# A minibinder against an Aha1-like domain

The target was an Actinomycetota protein containing an Activator of Hsp90 ATPase homologue 1/2-like C-terminal domain. Its site combined a partly hydrophobic helix, neighboring strands, an exposed loop and the N-terminus.

Target sequence: MSTTTDLVVTRIFDAPRELVYRAFVDPDQLAAWFGPVGFSVPRDSVDIEAKVGGHQRFTMVSDADPAQASPIDATFTEVVENELLVGEQDISAVSSVEGAVMRLRVEFHDEPGGKTRLVLTQGPYAPEIEPMAREGWASSFTKLDTLLA

Starting binder, 66 residues: SIDEVYDNFKPGLAFLYLLRLYEEDGNVDAAVRRFREAMKDYLKREALDEIVSQFRRYVRRRRRRR

Co-folded model of the target and the binder:
């Protein structure tokens, strides 16, 4: 029997939530920041429709080996403008669990000083993998800090 | 194709995890054995095989540069 966990990351951004939210749904912005250091997203791979039943599609490519490409193809299950994004991606092709999905939930909360408290929940993860995902988001968010500056 | 169905975080993160095992063990075969045991209940055999194959190619490329 396998054990899984959900990753939870909380981070303060020095920008109002409208700008932080837009970074996740605007194709130009997402392509500019998404992915840990050492990875990038070609703009022409990005296709986003931020509404329930819409999709978030893009490809993350290793800078060191551009043949290493990781496509994202998620469907939004909840969208509340400037407040909440929830999406799911079917991972049953690689997961040992039938019907498995990877779920990403991103909450955008106002914080004093015109800042945003972002709360990200993602899973399910194997316990061995969760720390790597946590490090990847932390790395990606340093690029988001730069975008929002 | 298999590339199109990969969860972009899962296959890439699993590769990174395998790389860290290799850095600890200093031995490709030992790292691969630990990786397969740790991940067998999470990933299909075909996905594990592909990740391992990609990793072995990566290590061989790195060794030739040295």
């Amino acid at each position: 029997m396998s054990t899984t966990t959900d990753l939870v990351v909380t981070r303060i951004f020095d920008a109002p939530r409208e700008l932080v939210y837009r970074a996740f749904v605007d194709p130009d912005q997402l392509a500019a920041w998404f992915g840990p250091v050492g990875f990038s997203v070609p703009r022409d791979s990005v296709d986003i429709e931020a509404k329930v039943g819409g999709h978030q599609r893009f490809t993350m490519v290793s800078d060191a080996d551009p043949a290493q490409a990781s496509p994202i193809d998620a469907t939004f299950t909840e969208v509340v403008e400037n407040e909440l994004l929830v999406g799911e991606q079917d991972i049953s092709a690689v997961s040992s669990v039938e019907g498995a999905v990877m779920r990403l939930r991103v909450e955008f909360h106002d914080e004093p000083g015109g800042k945003t408290r972002l709360v990200l929940t993602q899973g399910p993860y194997a316990p061995e993998i969760e720390p790597m995902a946590r490090e990847g988001w932390a790395s990606s968010f340093t690029k988001l800090d730069t975008l929002l500056a | 194709s298999i590339d199109e169905v990969y969860d972009n975080f899962k296959p890439g993160l699993a590769f990174l995890y395998l790389l860290r095992l290799y850095e600890e063990d200093g031995n490709v075969d030992a790292a691969v054995r630990r990786f397969r045991e740790a991940m067998k209940d999470y990933l299909k055999r075909e996905a594990l095989d592909e990740i391992v194959s990609q990793f072995r190619r990566y290590v061989r490329r790195r060794r030739r540069r040295r």

Binder L13, L16, Y17 and R20 initially lay along target helix residues I129–E135 and adjacent E128, while binder Y42 and K44 met the target's S92–S96 loop. No binder was made or tested; all structures and binding effects were computed. Each step mutated the parent, the best binder so far.

## Step 1: Y6→P/P11→Q

Binder Y6 rested on target V94; P11 had no steady contact. Compared with the parent, the variant lost predicted affinity and was dropped. P6 left V94 and the binder shifted, but the contacts did not single out a cause.

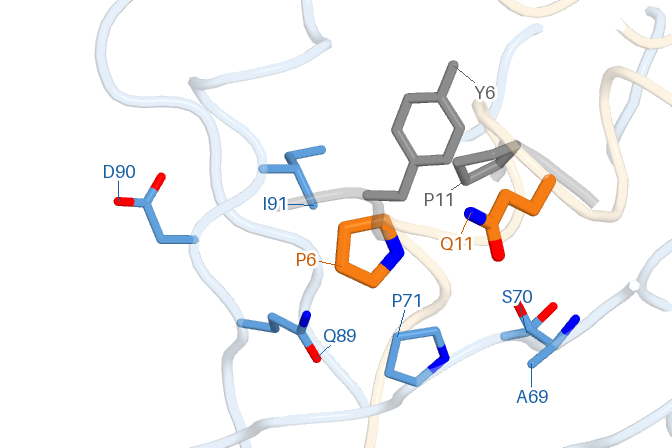
Y6→P/P11→Q near target P71 and I91, the old binder overlaid on the new pose, with old side chains gray, new ones orange and target residues blue. The close-ups each come from a single predicted structure, whose polar contacts are dashed; some don't hold up in repeat predictions, and the text doesn't count them.

## Step 2: A38→R/L43→F

Binder A38 lay against target E128, and L43 grazed target V94–S96. As a result of the mutations, predicted affinity increased, and both were kept. In a shifted pose, R38 made no steady contact, F43 packed against target V94, and binder M39 reached E128. Closer packing may have helped, though neither mutation was isolated.

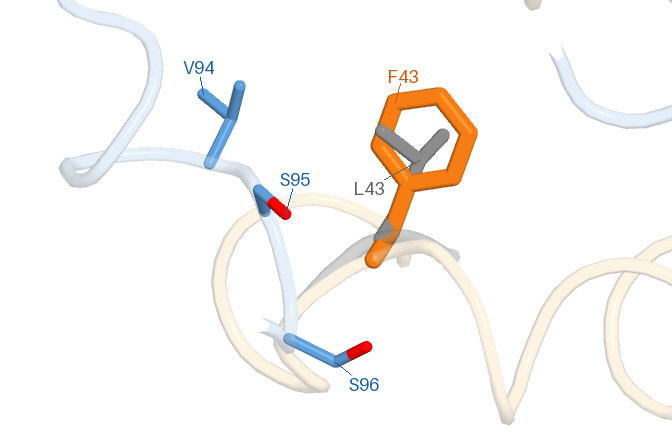
L43→F beside target V94, S95 and S96.

## Step 3: P11→A/Y42→K

Binder P11 had no steady partner. Y42 lay against target S2–T4, A126 and P127, hydrogen-bonding to the backbones of T3 and S96. Modelled affinity fell far below the parent's, and the pair was discarded. No reliable pose emerged, plausibly because a flexible, charged lysine could not replace the ring's broad surface.

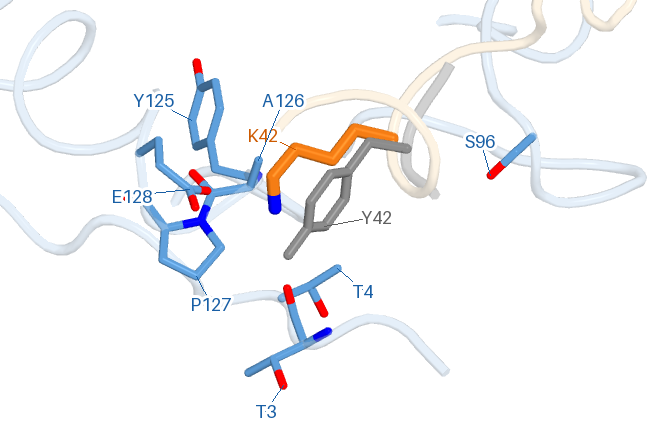
Y42→K overlaid on the parent's pose, near target T3, S96 and P127.

## Step 4: Y6→P/F9→Q

In this parent, Y6 lacked steady contacts and F9 touched target I72. The pair was predicted to be affinity-neutral and was not kept. P6 brushed target F39 and Q9 brushed target S70 and I72, suggesting that neither ring had contributed much.

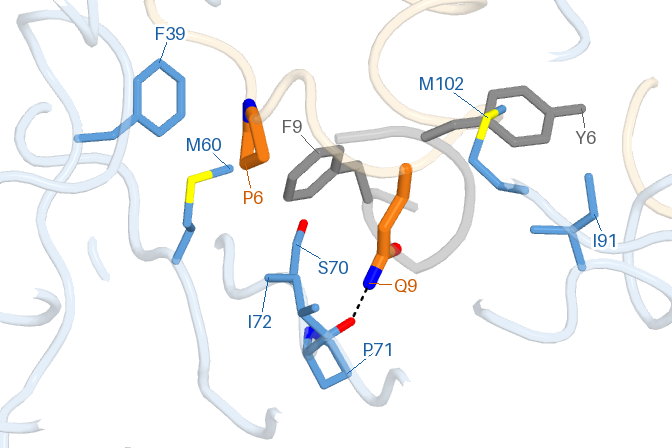
Y6→P/F9→Q near target F39, S70 and I72.

## Step 5: L13→M/K44→E

Binder L13 sat among target Y125, I129, M132 and A133. K44 packed against target A93 and V94 and hydrogen-bonded to the S92 and V94 backbones. Calculations indicated that the pair strongly disfavored complex formation, so the parent stayed. Without a dependable pose, the charge reversal could not be separated from altered helix packing.

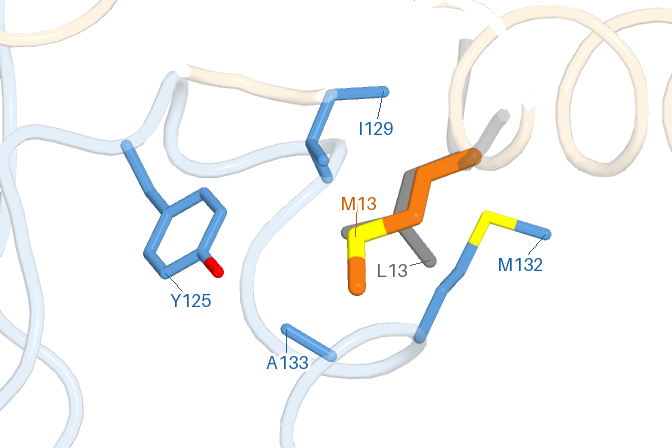
L13→M overlaid on the parent's pose, among target Y125, I129, M132 and A133.

## Step 6: Y42→T/F43→N

Binder Y42 bridged the target's N-terminus and P127, while F43 covered target V94. The predicted effect was highly unfavorable for binding, and the pair was rejected. The variant could not be placed reliably; the smaller polar side chains probably gave up too much packing.

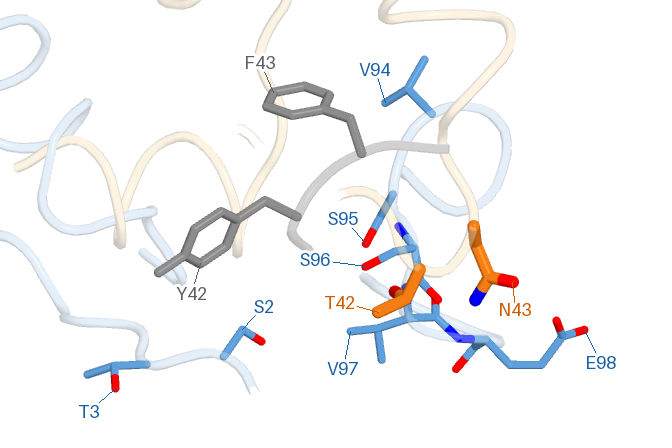
Y42→T/F43→N overlaid on the parent's pose, near target T3, V94 and S96.

## Step 7: Y6→N/K44→I

Binder Y6 had no steady partner, and K44 held target S92–V94. Against the parent, the variant showed lower predicted affinity and was dropped. N6 grazed target Q68. I44 kept the backbone bond to target V94 but lost the bond to S92, a likely cost of a side chain unable to donate hydrogen bonds.

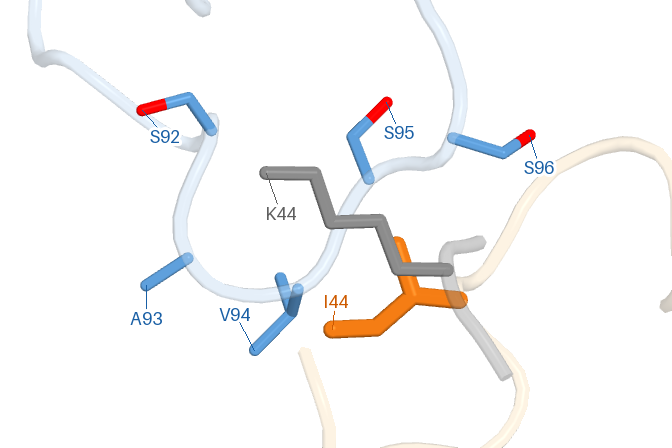
K44→I beside target S92–S96.

## Step 8: I2→L/L16→M

Binder I2 made no lasting contact, and L16 just reached target M132. Computed affinity held, and the parent remained. L2 stayed free, while M16 packed against M132 without evident benefit.

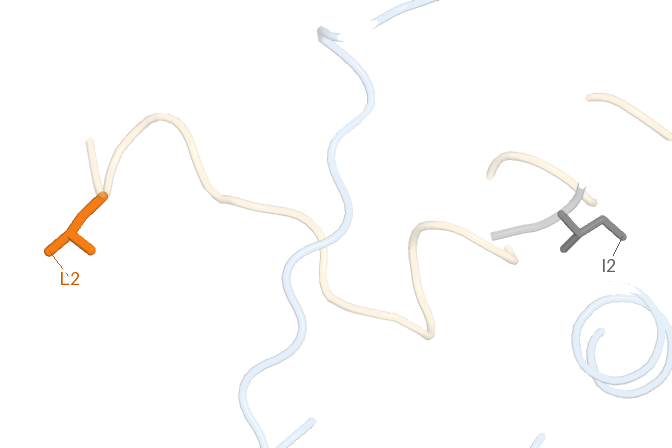
I2→L, the old binder overlaid on the new pose, with no target residue near enough to draw.

## Step 9: V5→S/K44→M

Binder V5 lacked a steady partner; K44 bonded to target S92 and V94. Predicted affinity decreased relative to the parent, which was retained. M44 lay along target V94–S96, but the S92 bond disappeared, as did binder F43's packing on V94. Nonpolar contact apparently did not replace the hydrogen bond.

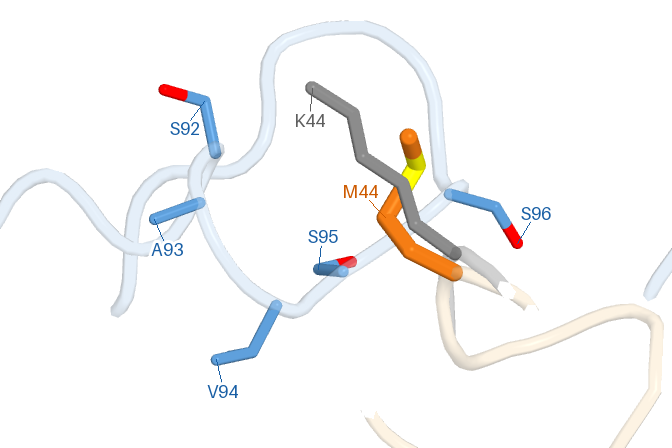
K44→M beside target S92–S96.

## Step 10: I2→Q/E4→Y

Binder I2 was unengaged, and E4 skimmed target P36. The pair was modelled as affinity-neutral and set aside. Q2 found no partner and Y4 only brushed target Q68, consistent with peripheral positions.

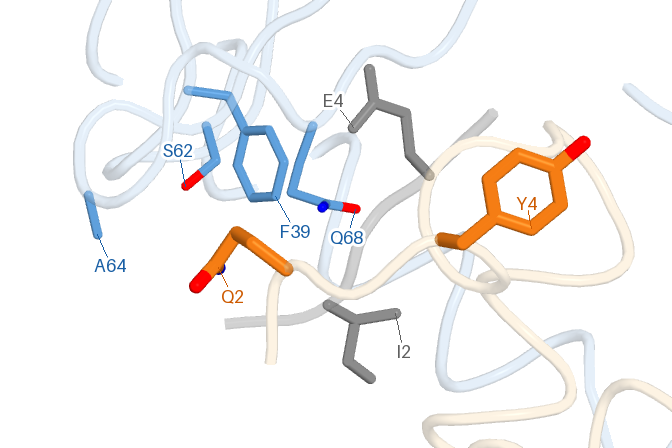
I2→Q/E4→Y near target F39 and Q68, the old binder overlaid on the new pose.

## Step 11: K10→V/G12→Q

Neither binder residue touched the target steadily. Calculations indicated that the pair favored complex formation, and it entered the parent. V10 grazed target I91, V94 and M102, and Q12 hydrogen-bonded to target Q68. The pose shifted, bringing binder Y6, D7 and N8 onto target V94, Q89 and I91, respectively. This wider interface probably explained the gain.

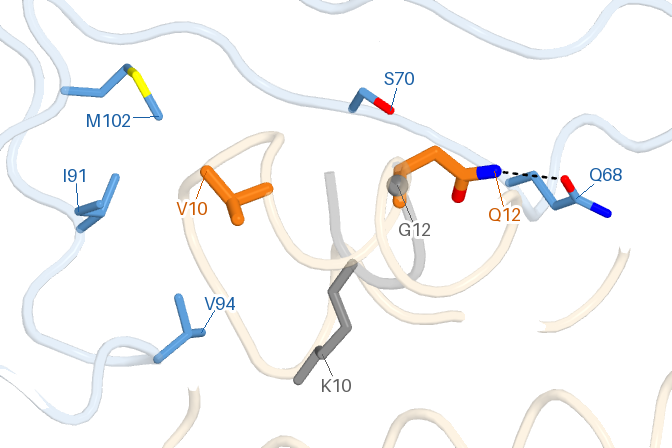
K10→V/G12→Q near target Q68, I91 and M102, the old binder overlaid on the new pose.

## Step 12: A14→S/K44→Y

Binder A14 lightly touched target I129, and K44 still held target S92–V94. The computed effect was unfavorable for binding, so neither mutation was kept. S14 brushed I129 as before. Y44 packed along target V94–S96 but missed the S92 bond, perhaps because its rigid ring could not position the hydroxyl.

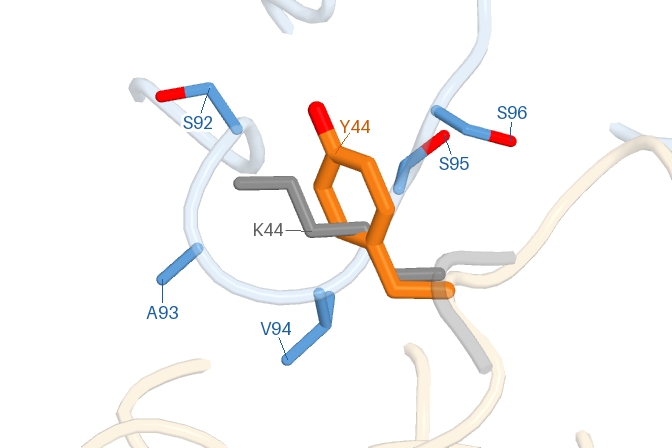
K44→Y beside target S92–S96.

## Step 13: N8→D/F43→L

Binder N8 lay against target Q89 and I91, and F43 against target V94. The variant showed essentially the parent's predicted affinity and did not replace it. D8 preserved its contacts, while L43 only grazed the loop, suggesting that the ring introduced in step 2 was not essential here.

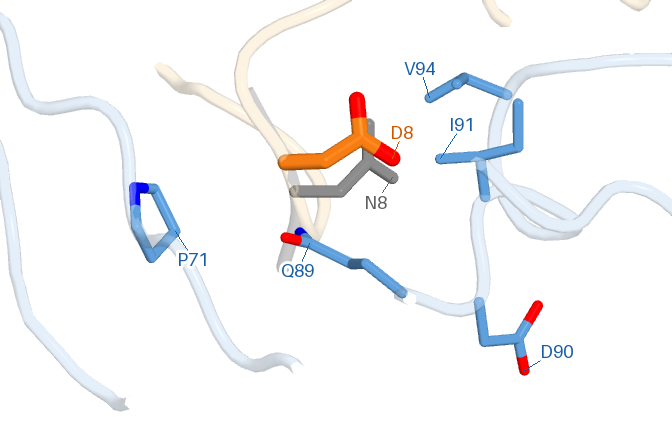
N8→D near target Q89 and I91.

## Step 14: Y42→W/K44→E

Binder Y42 and K44 hydrogen-bonded to the backbones of target T3 and S92, respectively. Predicted affinity decreased as a result of the pair, which was dropped. W42 retained much of the ring packing, but both those bonds vanished. Tryptophan lacks the hydroxyl and glutamate cannot donate to a carbonyl, so either could have been responsible.

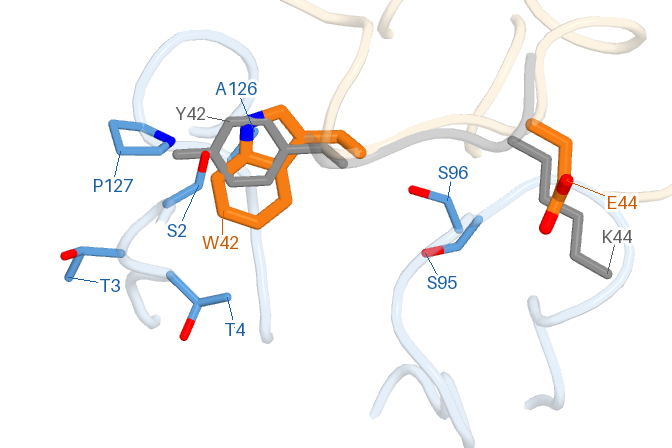
Y42→W/K44→E near target T3, S96 and P127.

## Step 15: F15→L/L16→F

Binder F15 had no steady contact, and L16 skimmed target M132. Modelled affinity was maintained, and the parent stayed. L15 brushed target Q68 and F16 packed against target F39 and M132; as in step 8, added contact here seemed to offer little.

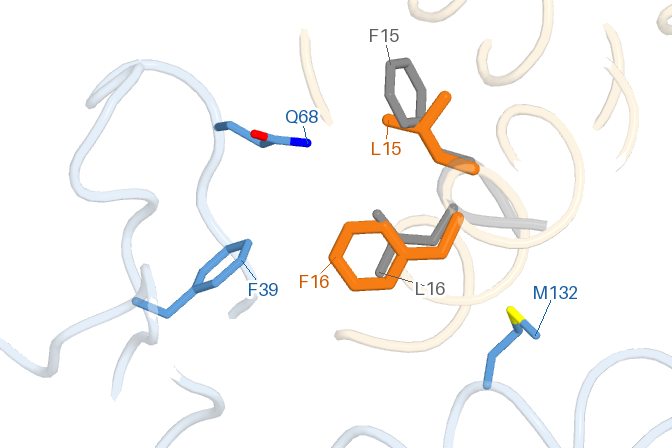
F15→L/L16→F near target F39, Q68 and M132.

## Step 16: Y6→Q/K44→Q

Both binder residues touched target A93 and V94, and K44 also bonded to target S92. The pair was predicted to be affinity-neutral and was not adopted. Q6 lost its contacts, but Q44 hydrogen-bonded to the backbones of target S92, V94 and S95. Its amide probably replaced lysine as a donor, implying that positive charge was dispensable.

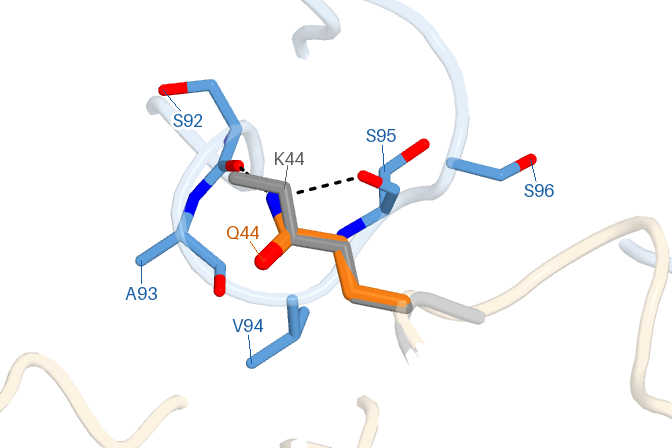
K44→Q beside target S92–S96.

## Step 17: Y6→P/L13→P

Binder Y6 rested on target A93 and V94, and L13 on target Y125, I129, M132 and A133. Calculations indicated a neutral effect on complex formation, leaving the parent in place. P6 disengaged and P13 retained only M132 and A133. The contacts did not explain this tolerance, particularly as proline usually disturbs helices.

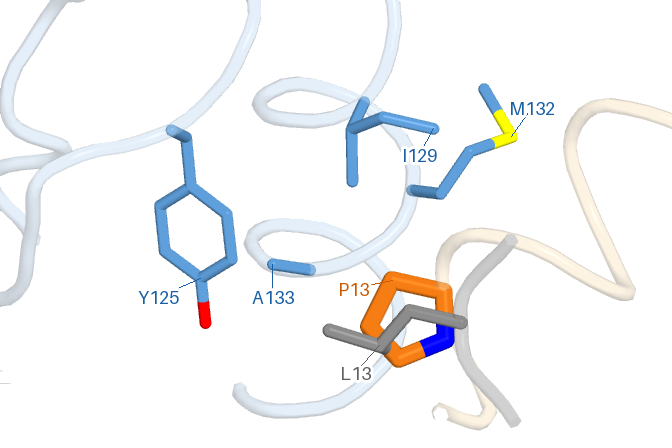
L13→P among target Y125, I129, M132 and A133.

## Step 18: N8→S/F9→L

Binder N8 touched target Q89 and I91. F9 lay among target S70, I72, Q89 and M102, with a backbone bond to P71. The predicted effect was neutral for binding, and the parent stood. S8 made only glancing contacts, and L9 moved to target M60, which may have compensated.

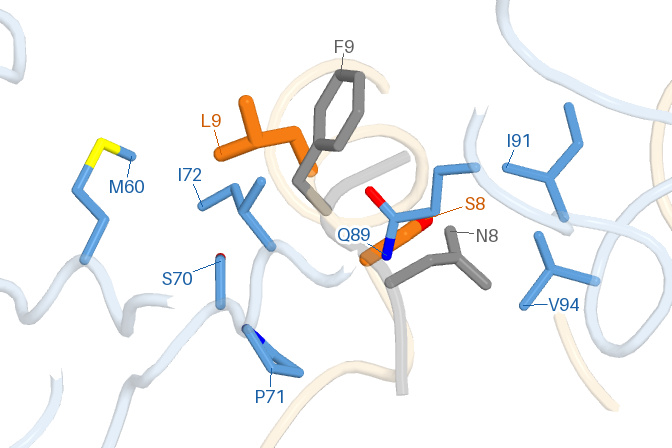
N8→S/F9→L near target M60, I72 and Q89.

## The final design

The best design carried K10→V/G12→Q/A38→R/L43→F, from steps 2 and 11, and was predicted to bind far better than the start, with a confidently modelled interface.

Final sequence: SIDEVYDNFVPQLAFLYLLRLYEEDGNVDAAVRRFRERMKDYFKREALDEIVSQFRRYVRRRRRRR

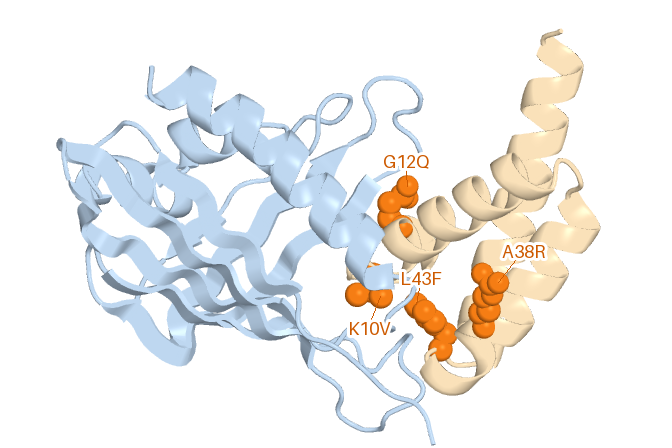
The final complex, with the target pale blue, the binder pale orange and side chains differing from the start as orange spheres.

## What this target wants from a binder

The predictions favored hydrogen bonds to the target's exposed backbone, supported by packing. Binder position 42 was best served by tyrosine, with its ring between the target's N-terminus and P127 and a bond to T3. Position 44 favored a flexible donor, lysine or glutamine, that reached target S92. Valine at 10 with glutamine at 12 extended the interface toward target Q68 and the strands.

Binder L13, Y17 and M39 covered the target helix around I129 and M132, beside a salt bridge from binder R20 to target E135. Positions 8, 9, 15 and 16 tolerated the substitutions tried. Although mutations always came in pairs, the predictions consistently disfavored variants with a nonaromatic residue at 42, or a hydrophobic, aromatic or acidic one at 44.